# Substitutions in a minibinder against a Clostridium CBS domain protein

The binder covered a largely helical surface near the C-terminus of a CBS domain containing protein from an unclassified Clostridium. Leucines, alanines and glycines lay there beside an acidic side chain and a short loop, and the 78-residue minibinder met them mainly through its third and fourth helices.

Target sequence: MKVKDCMCNEIEYATPSNTVHDCATMMSNKHVGCIPVCNNSQNVVGLVTDRDIILRCIACNKDPNTTPISEIMTCEVCCCDANADVKEAENLMSKNQVKRIPIIEDNKLIGMLTLGDLAANSKINETNLGNTLGCICGCDKKNAQ

Starting binder: SRREKYYDGMAEFMKNHLGIDKPEEELRKIIEEAAKKSGGGSSMKGVIAQFLKLIDKVSEDSSKMKRRFLKMMIRLAN

Backbone model:
Amino acid sequence: MKVKDCMCNEIEYATPSNTVHDCATMMSNKHVGCIPVCNNSQNVVGLVTDRDIILRCIACNKDPNTTPISEIMTCEVCCCDANADVKEAENLMSKNQVKRIPIIEDNKLIGMLTLGDLAANSKINETNLGNTLGCICGCDKKNAQ
Amino acid sequence: SRREKYYDGMAEFMKNHLGIDKPEEELRKIIEEAAKKSGGGSSMKGVIAQFLKLIDKVSEDSSKMKRRFLKMMIRLAN
Repeated sequence: MKVKDCMCNEIEYATPSNTVHDCATMMSNKHVGCIPVCNNSQNVVGLVTDRDIILRCIACNKDPNTTPISEIMTCEVCCCDANADVKEAENLMSKNQVKRIPIIEDNKLIGMLTLGDLAANSKINETNLGNTLGCICGCDKKNAQ
Repeated sequence: SRREKYYDGMAEFMKNHLGIDKPEEELRKIIEEAAKKSGGGSSMKGVIAQFLKLIDKVSEDSSKMKRRFLKMMIRLAN
């Protein structure tokens, strides 16, 4: 099964010039903890997390109403190719300790894959998903606190 | 703790969805015994694997019930 067959293709992303406040509003409205960041060509250039906002904007006394997200975003983004096997995406989630992965094709953002998307698809093996989730939940790394 | 949160959710799932109506301490003992039987001791991977096996043993529609369980665990992990 390919990643594109089970991903969510409703794309919600920000641009590097959006303010921190814009991204916080998007997170609140969509009930998500991270937003992918794309340039004008829809290439993923970063990721903004609620942790990024707290640590790199609020704690650094930057104004969320004027600070562009390019100043605080995470530039090293774990992405998965749309034509990859879903097992590769599951392995990336375990390895990188992430519950959401941007899906790309030809360097353009085309969707998102979440653990929720995997759990909702009846063709996804429950044992494999359970193993993936167990690795994420049980990681000894303290940043998962 | 996050591990305590997962065990609380598992105990609630056993009571509400699997029909295992026992005191919370006894439900936790069941989960802890399953964790010890896993290859990694009390690893969450092993605990989840044993819980999925429990669902296979006790549920008439185990695939539906396993997915309900996994969805609960995903919500707790957020």

All structures and binding outcomes here were computed, not measured. Each round was compared with the baseline, the best design up to that point.

## Round 1: R67P + L70I

On binder helix 4, Arg67 formed a salt bridge with target Glu126 and hydrogen bonds to the target backbone at Ala119, Asn121, Ser122 and Ile124. Leu70 rested against target Glu126 and Leu129. Predicted binding was far weaker, with no reliable placement of the binder. Proline cannot make arginine's polar contacts and may also have distorted the helix.

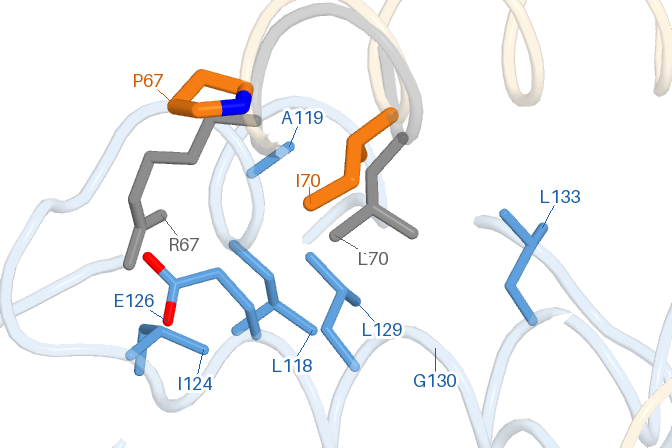
R67P + L70I overlaid on the baseline pose near target Ala119, Glu126 and Leu129, with old side chains gray, new ones orange and target residues blue. Throughout, dashed lines are the polar contacts of just the one model drawn; the description keeps to bonds found in a majority of the models.

## Round 2: K71W + M73Y

The binder's Lys71 lay against target Ala119, and its Met73 against target Leu133. The predicted effect was strongly negative, and the pose became uncertain. Either aromatic ring may have been too bulky for a space previously filled by a flexible chain.

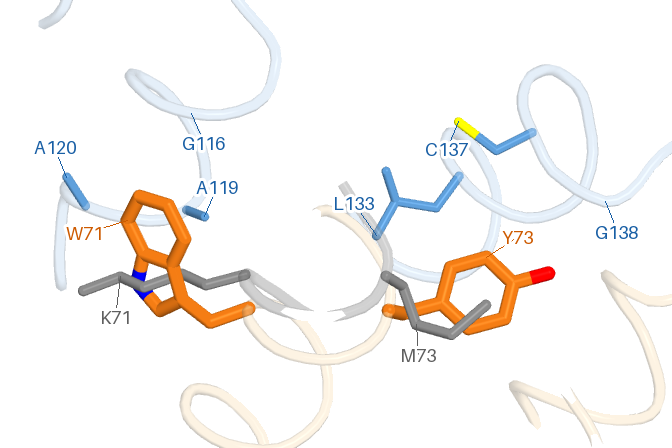
K71W + M73Y near target Ala119 and Leu133.

## Round 3: I48V + R67H

Ile48, on binder helix 3, covered target Gly130 and Leu133, while Arg67 paired with target Glu126. This variant was predicted to bind much worse and had no dependable pose. Valine offers less nonpolar surface, and histidine, short and mostly neutral, probably could not sustain the salt bridge.

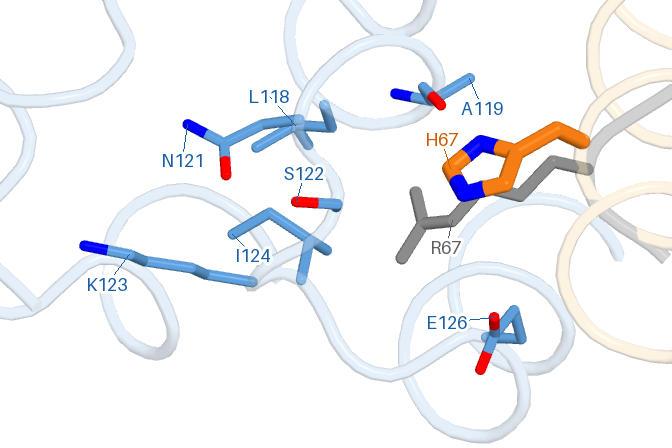
R67H overlaid on the baseline pose near target Ser122 and Glu126.

## Round 4: I48L + K66S

Here Ile48, over target Gly130 and Leu133, changed together with binder Lys66, which leaned on target Glu126. The calculation heavily disfavored the pair and gave no credible complex. Leucine's different branching might have spoiled the fit, or serine might have left the glutamate without a useful neighbor.

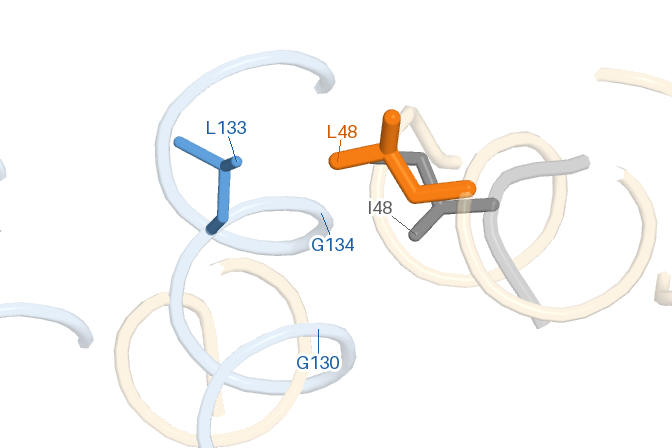
I48L overlaid on the baseline pose near target Gly130, Leu133 and Gly134.

## Round 5: R67L + L70W

These substitutions replaced the binder arginine paired with target Glu126 and the leucine touching Glu126 and Leu129. Predicted binding was much weaker, and no trustworthy pose emerged. Leucine cannot balance an acidic group, and tryptophan may have crowded the target helix.

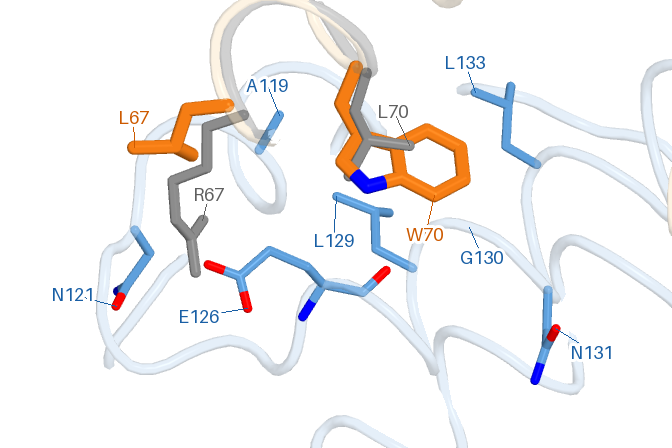
R67L + L70W overlaid on the baseline pose near target Glu126 and Leu129.

## Round 6: S63N + R67N

Binder Ser63 hydrogen bonded to target Glu126, the same residue that Arg67 engaged. A large negative effect was predicted, with the binder's position unresolved. Asparagine can donate hydrogen bonds, so polarity alone seemed insufficient; length, charge or geometry probably mattered too.

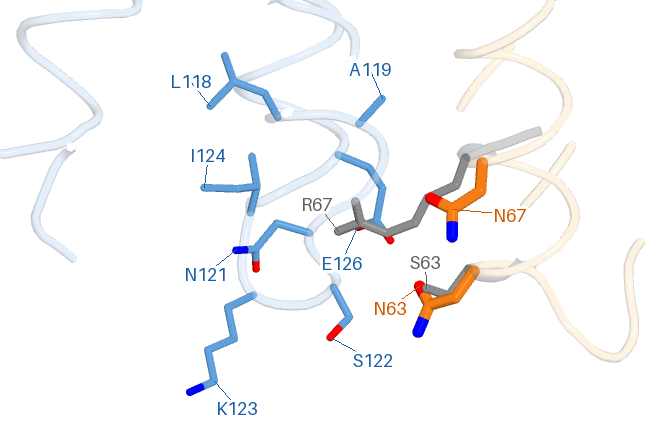
S63N + R67N overlaid on the baseline pose near target Ser122 and Glu126.

## Round 7: S63M + L70I

Ser63 supplied a hydroxyl to target Glu126, and Leu70 contacted both Glu126 and Leu129. The variant was predicted to bind far worse, without a convincing pose. Methionine could not have kept that hydrogen bond, although isoleucine's share in the loss was unknown.

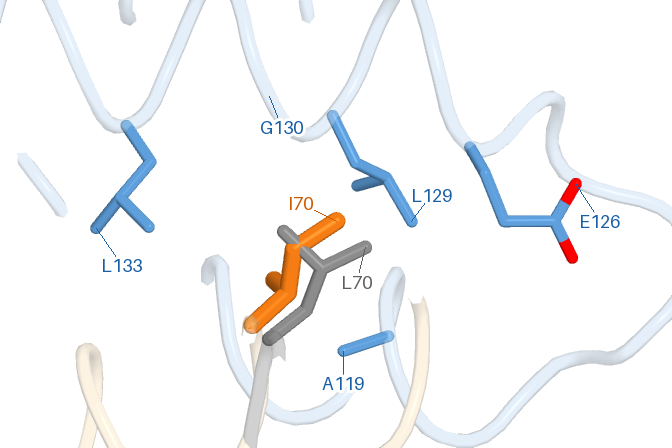
L70I near target Glu126, Leu129 and Leu133.

## Round 8: R2N + K66R

Arg2, on binder helix 1, had no consistent target contact, whereas Lys66 touched target Glu126. Predicted binding was weaker. Asn2 grazed target Cys137 and Lys142, Arg66 still lay against Glu126, and binder Ile74 gained contact with target Gly116. These contacts did not explain the decline.

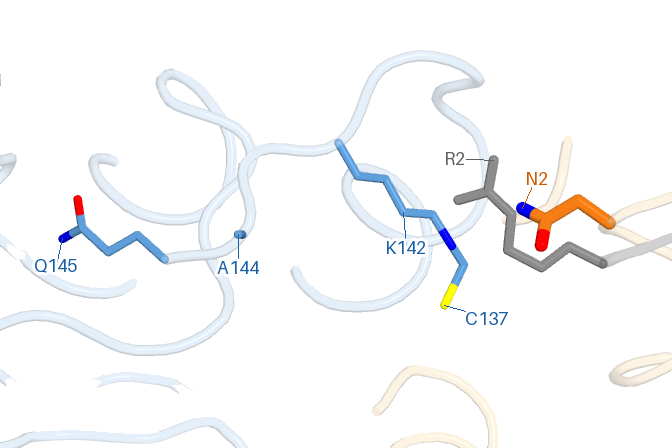
R2N near target Cys137 and Lys142.

## Round 9: A49Q + L52F

On binder helix 3, Ala49 made no lasting contact, and Leu52 only brushed target Glu126, Thr127 and Gly130. The pair was predicted to bind better and became the baseline. Gln49 hydrogen bonded to target Asn131 and the Thr127 backbone, while Phe52 settled against Glu126 and Gly130. Glycine leaves a helix surface open, which plausibly suited a flat ring, but either substitution could have contributed.

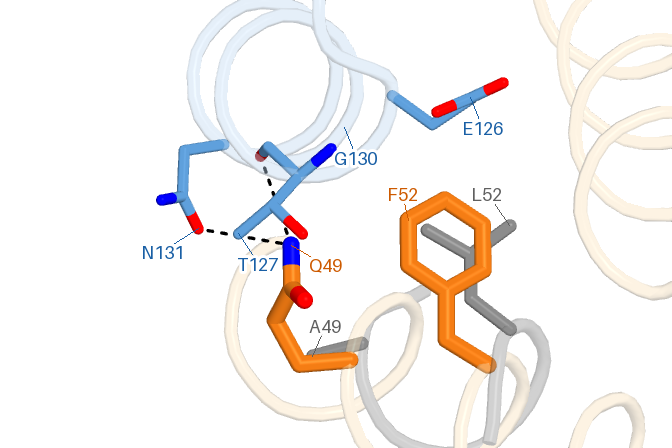
A49Q + L52F near target Glu126, Thr127, Gly130 and Asn131.

## Round 10: K45E + K66L

Binder Lys45 lay along target Asn131 and Gly134, and Lys66 beside Glu126. The predicted effect was strongly negative. The binder adopted a different pose, with Glu45 skimming target Leu55 and Ala59, and Leu66 against target Asp50 and Arg51. Losing two positive charges and adding a negative one may have made the original site less attractive.

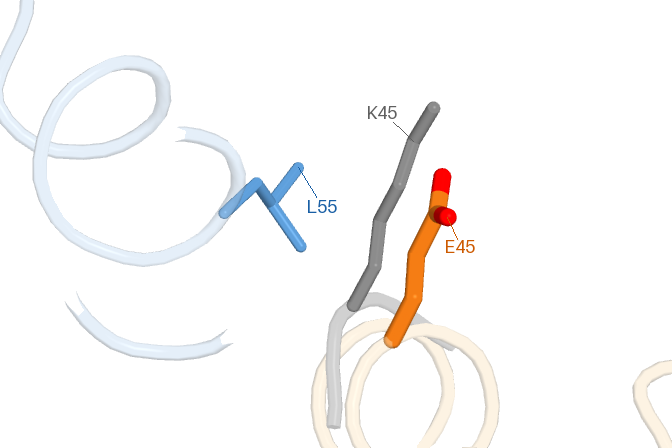
K45E near target Leu55, with the earlier binder overlaid on the variant's pose.

## Round 11: K45N + I48L

Both positions faced one target helix, Lys45 at Asn131 and Gly134, and Ile48 at Gly130 and Leu133. The calculation strongly disfavored the variant. Asn45 nevertheless hydrogen bonded to Asn131, made a backbone-to-backbone bond with Gly134 and touched Cys135. Leu48 covered Leu133 and Gly134 but left Gly130. That shift may have been costly, since round 4 also carried I48L, but it was never tested alone.

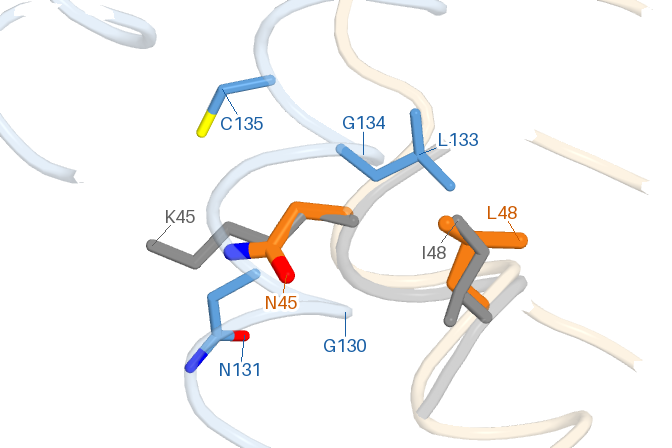
K45N + I48L near target Gly130, Asn131, Leu133 and Gly134.

## Round 12: R67V + L70V

Binder Arg67 still bridged to target Glu126 and bonded to the nearby loop backbone, and Leu70 still met Glu126 and Leu129. Predicted binding was far weaker, leaving no reliable pose. The short valines probably removed both charge pairing and packing, and they suit helices less well.

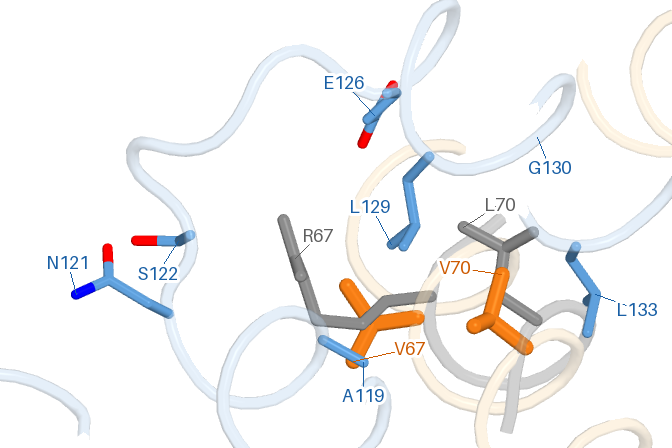
R67V + L70V near target Ser122, Glu126 and Leu129.

## Round 13: F52Y + L70W

Binder Phe52 covered target Glu126 and Gly130, with Leu70 on Glu126 and Leu129. This combination was predicted to bind much worse and could not be placed with confidence. Tryptophan may have been too large, as suspected in round 5, or tyrosine's hydroxyl may have lacked room.

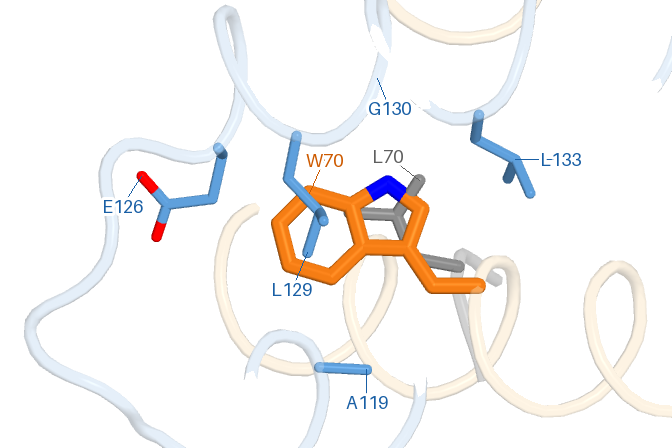
L70W near target Glu126, Leu129 and Leu133.

## Round 14: Q49R + L70F

Binder Gln49 hydrogen bonded to target Thr127 and Asn131, while Leu70 sat against Glu126 and Leu129. The predicted effect was large and negative, with no settled pose. Another ring at position 70 again suggested crowding, though the long, charged Arg49 could also have interfered.

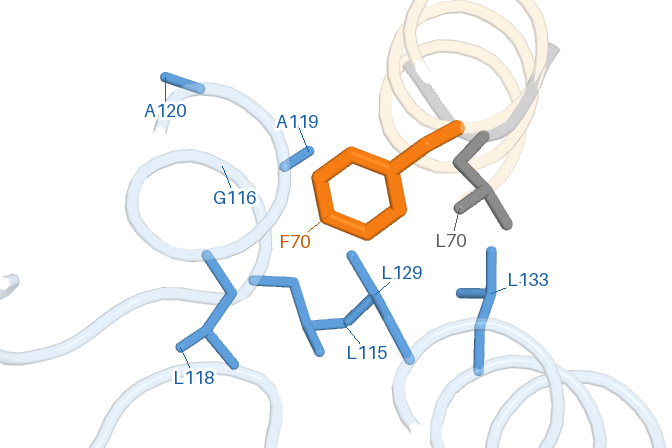
L70F overlaid on the baseline pose near target Ala119, Leu129 and Leu133.

## Round 15: Y6E + K66Y

Tyr6, on binder helix 1, rested on target Cys137, and Lys66 on target Glu126. The pair was heavily disfavored by the calculation, and its docking was uncertain. Glutamate is a poor cover for a nonpolar cysteine, while tyrosine removed a positive charge beside Glu126; either could have been responsible.

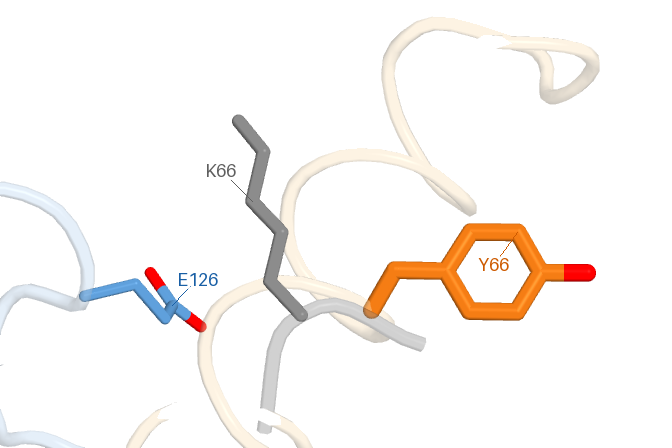
K66Y overlaid on the baseline pose near target Glu126.

## Round 16: F52Q + L70I

Binder Phe52 lay over target Glu126 and Gly130, and Leu70 over Glu126 and Leu129. Predicted binding was much weaker. Gln52 hydrogen bonded to the Glu126 backbone, and Ile70 touched Leu129 and Leu133. Binder Met44 lost target Gly134, Gln49 lost its bond to Thr127, and Arg67 stopped packing against Ser122. A hydrogen bond apparently could not replace the ring's broad contact.

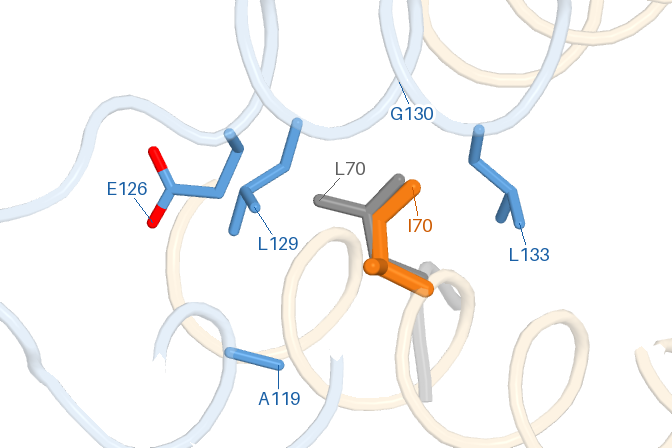
L70I near target Glu126, Leu129 and Leu133.

## Round 17: L70I + N78D

Leu70, against target Glu126 and Leu129, changed alongside the binder's terminal Asn78, which only grazed target Lys99. Predicted binding was essentially unchanged, and the baseline was retained. Ile70 again met Leu129 and Leu133, binder Ile74 lost Leu133, and Asp78 remained marginal. Isoleucine thus appeared tolerable, pointing to F52Q as the main cost in round 16 and, less directly, to the partner substitutions in rounds 1 and 7.

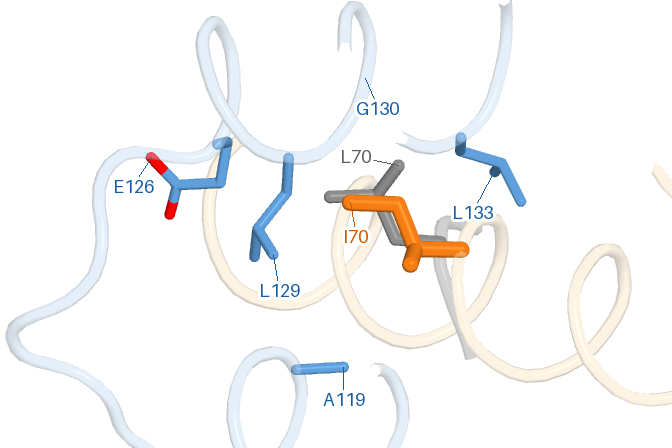
L70I beside target Leu129, Gly130 and Leu133.

## Round 18: K45P + K71Q

Binder Lys45 contacted target Asn131 and Gly134, and Lys71 contacted target Ala119. The predicted effect was positive, and both substitutions joined the baseline. Pro45 sat against Gly134 and Cys135, while Gln71 kept Ala119. Binder Ile48 lost Leu133, and Arg67 lost its hydrogen bonds to the Ala119 and Asn121 backbone. Proline's compact ring may have fitted the shallow glycine surface, but the two effects could not be separated.

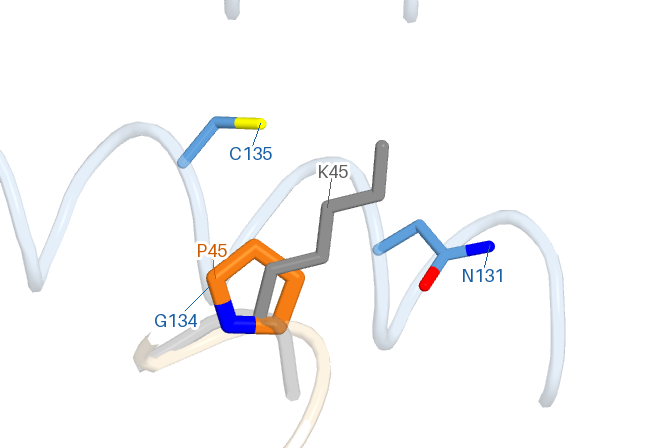
K45P near target Asn131, Gly134 and Cys135.

## Round 19: E12D + Q49A

Glu12, on binder helix 1, made no regular target contact, while Gln49 hydrogen bonded to target Thr127 and Asn131. The predicted effect was neutral, so the baseline stood. Neither new residue held a contact, and binder Arg2 lost a hydrogen bond to the target's Cys139 backbone. Gln49's bonds therefore seemed dispensable, suggesting that Phe52 had supplied most of round 9's gain.

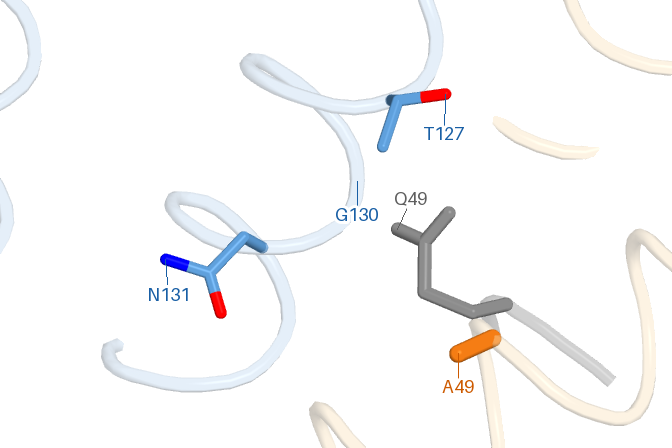
Q49A near target Thr127, Gly130 and Asn131.

## The resulting design

The best design came from round 18 and carried K45P + A49Q + L52F + K71Q. It was predicted to bind better than the starting binder, with a confidently modelled interface.

Final binder: SRREKYYDGMAEFMKNHLGIDKPEEELRKIIEEAAKKSGGGSSMPGVIQQFFKLIDKVSEDSSKMKRRFLQMMIRLAN

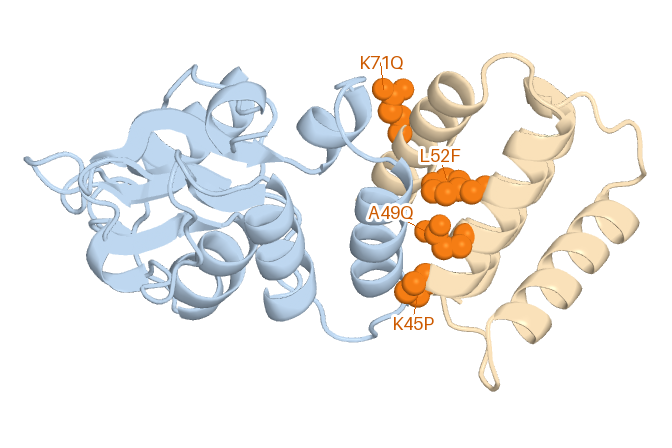
The whole final complex, with the target pale blue, the binder pale orange and side chains that differ from the start shown as orange spheres.

## What the predictions favored

The predictions favored surrounding target Glu126 with the binder's Ser63 hydroxyl and the long, positive side chains of Lys66 and Arg67. Every variant that replaced one of them fared worse, though always with a second substitution. Arg67's salt bridge persisted in the final design, whereas its bonds to the target backbone appeared less essential.

Along the target's glycine-bearing helix, the calculation preferred close nonpolar cover: binder Phe52 and Ile48 over Gly130, Pro45 over Gly134, and Met44 and Tyr6 at Cys137. Position 70 suited leucine or isoleucine against target Leu129, with binder Met73 and Ile74 covering Leu133. Position 49 accepted glutamine or alanine, and position 71 accepted lysine or glutamine.

Within the limits of paired substitutions, the predictions argued against aromatic rings at binder positions 70, 71 and 73, reshaping Ile48, making position 52 polar, and removing charge partners from target Glu126. Added hydrogen bonds alone were a poor guide to stronger predicted binding.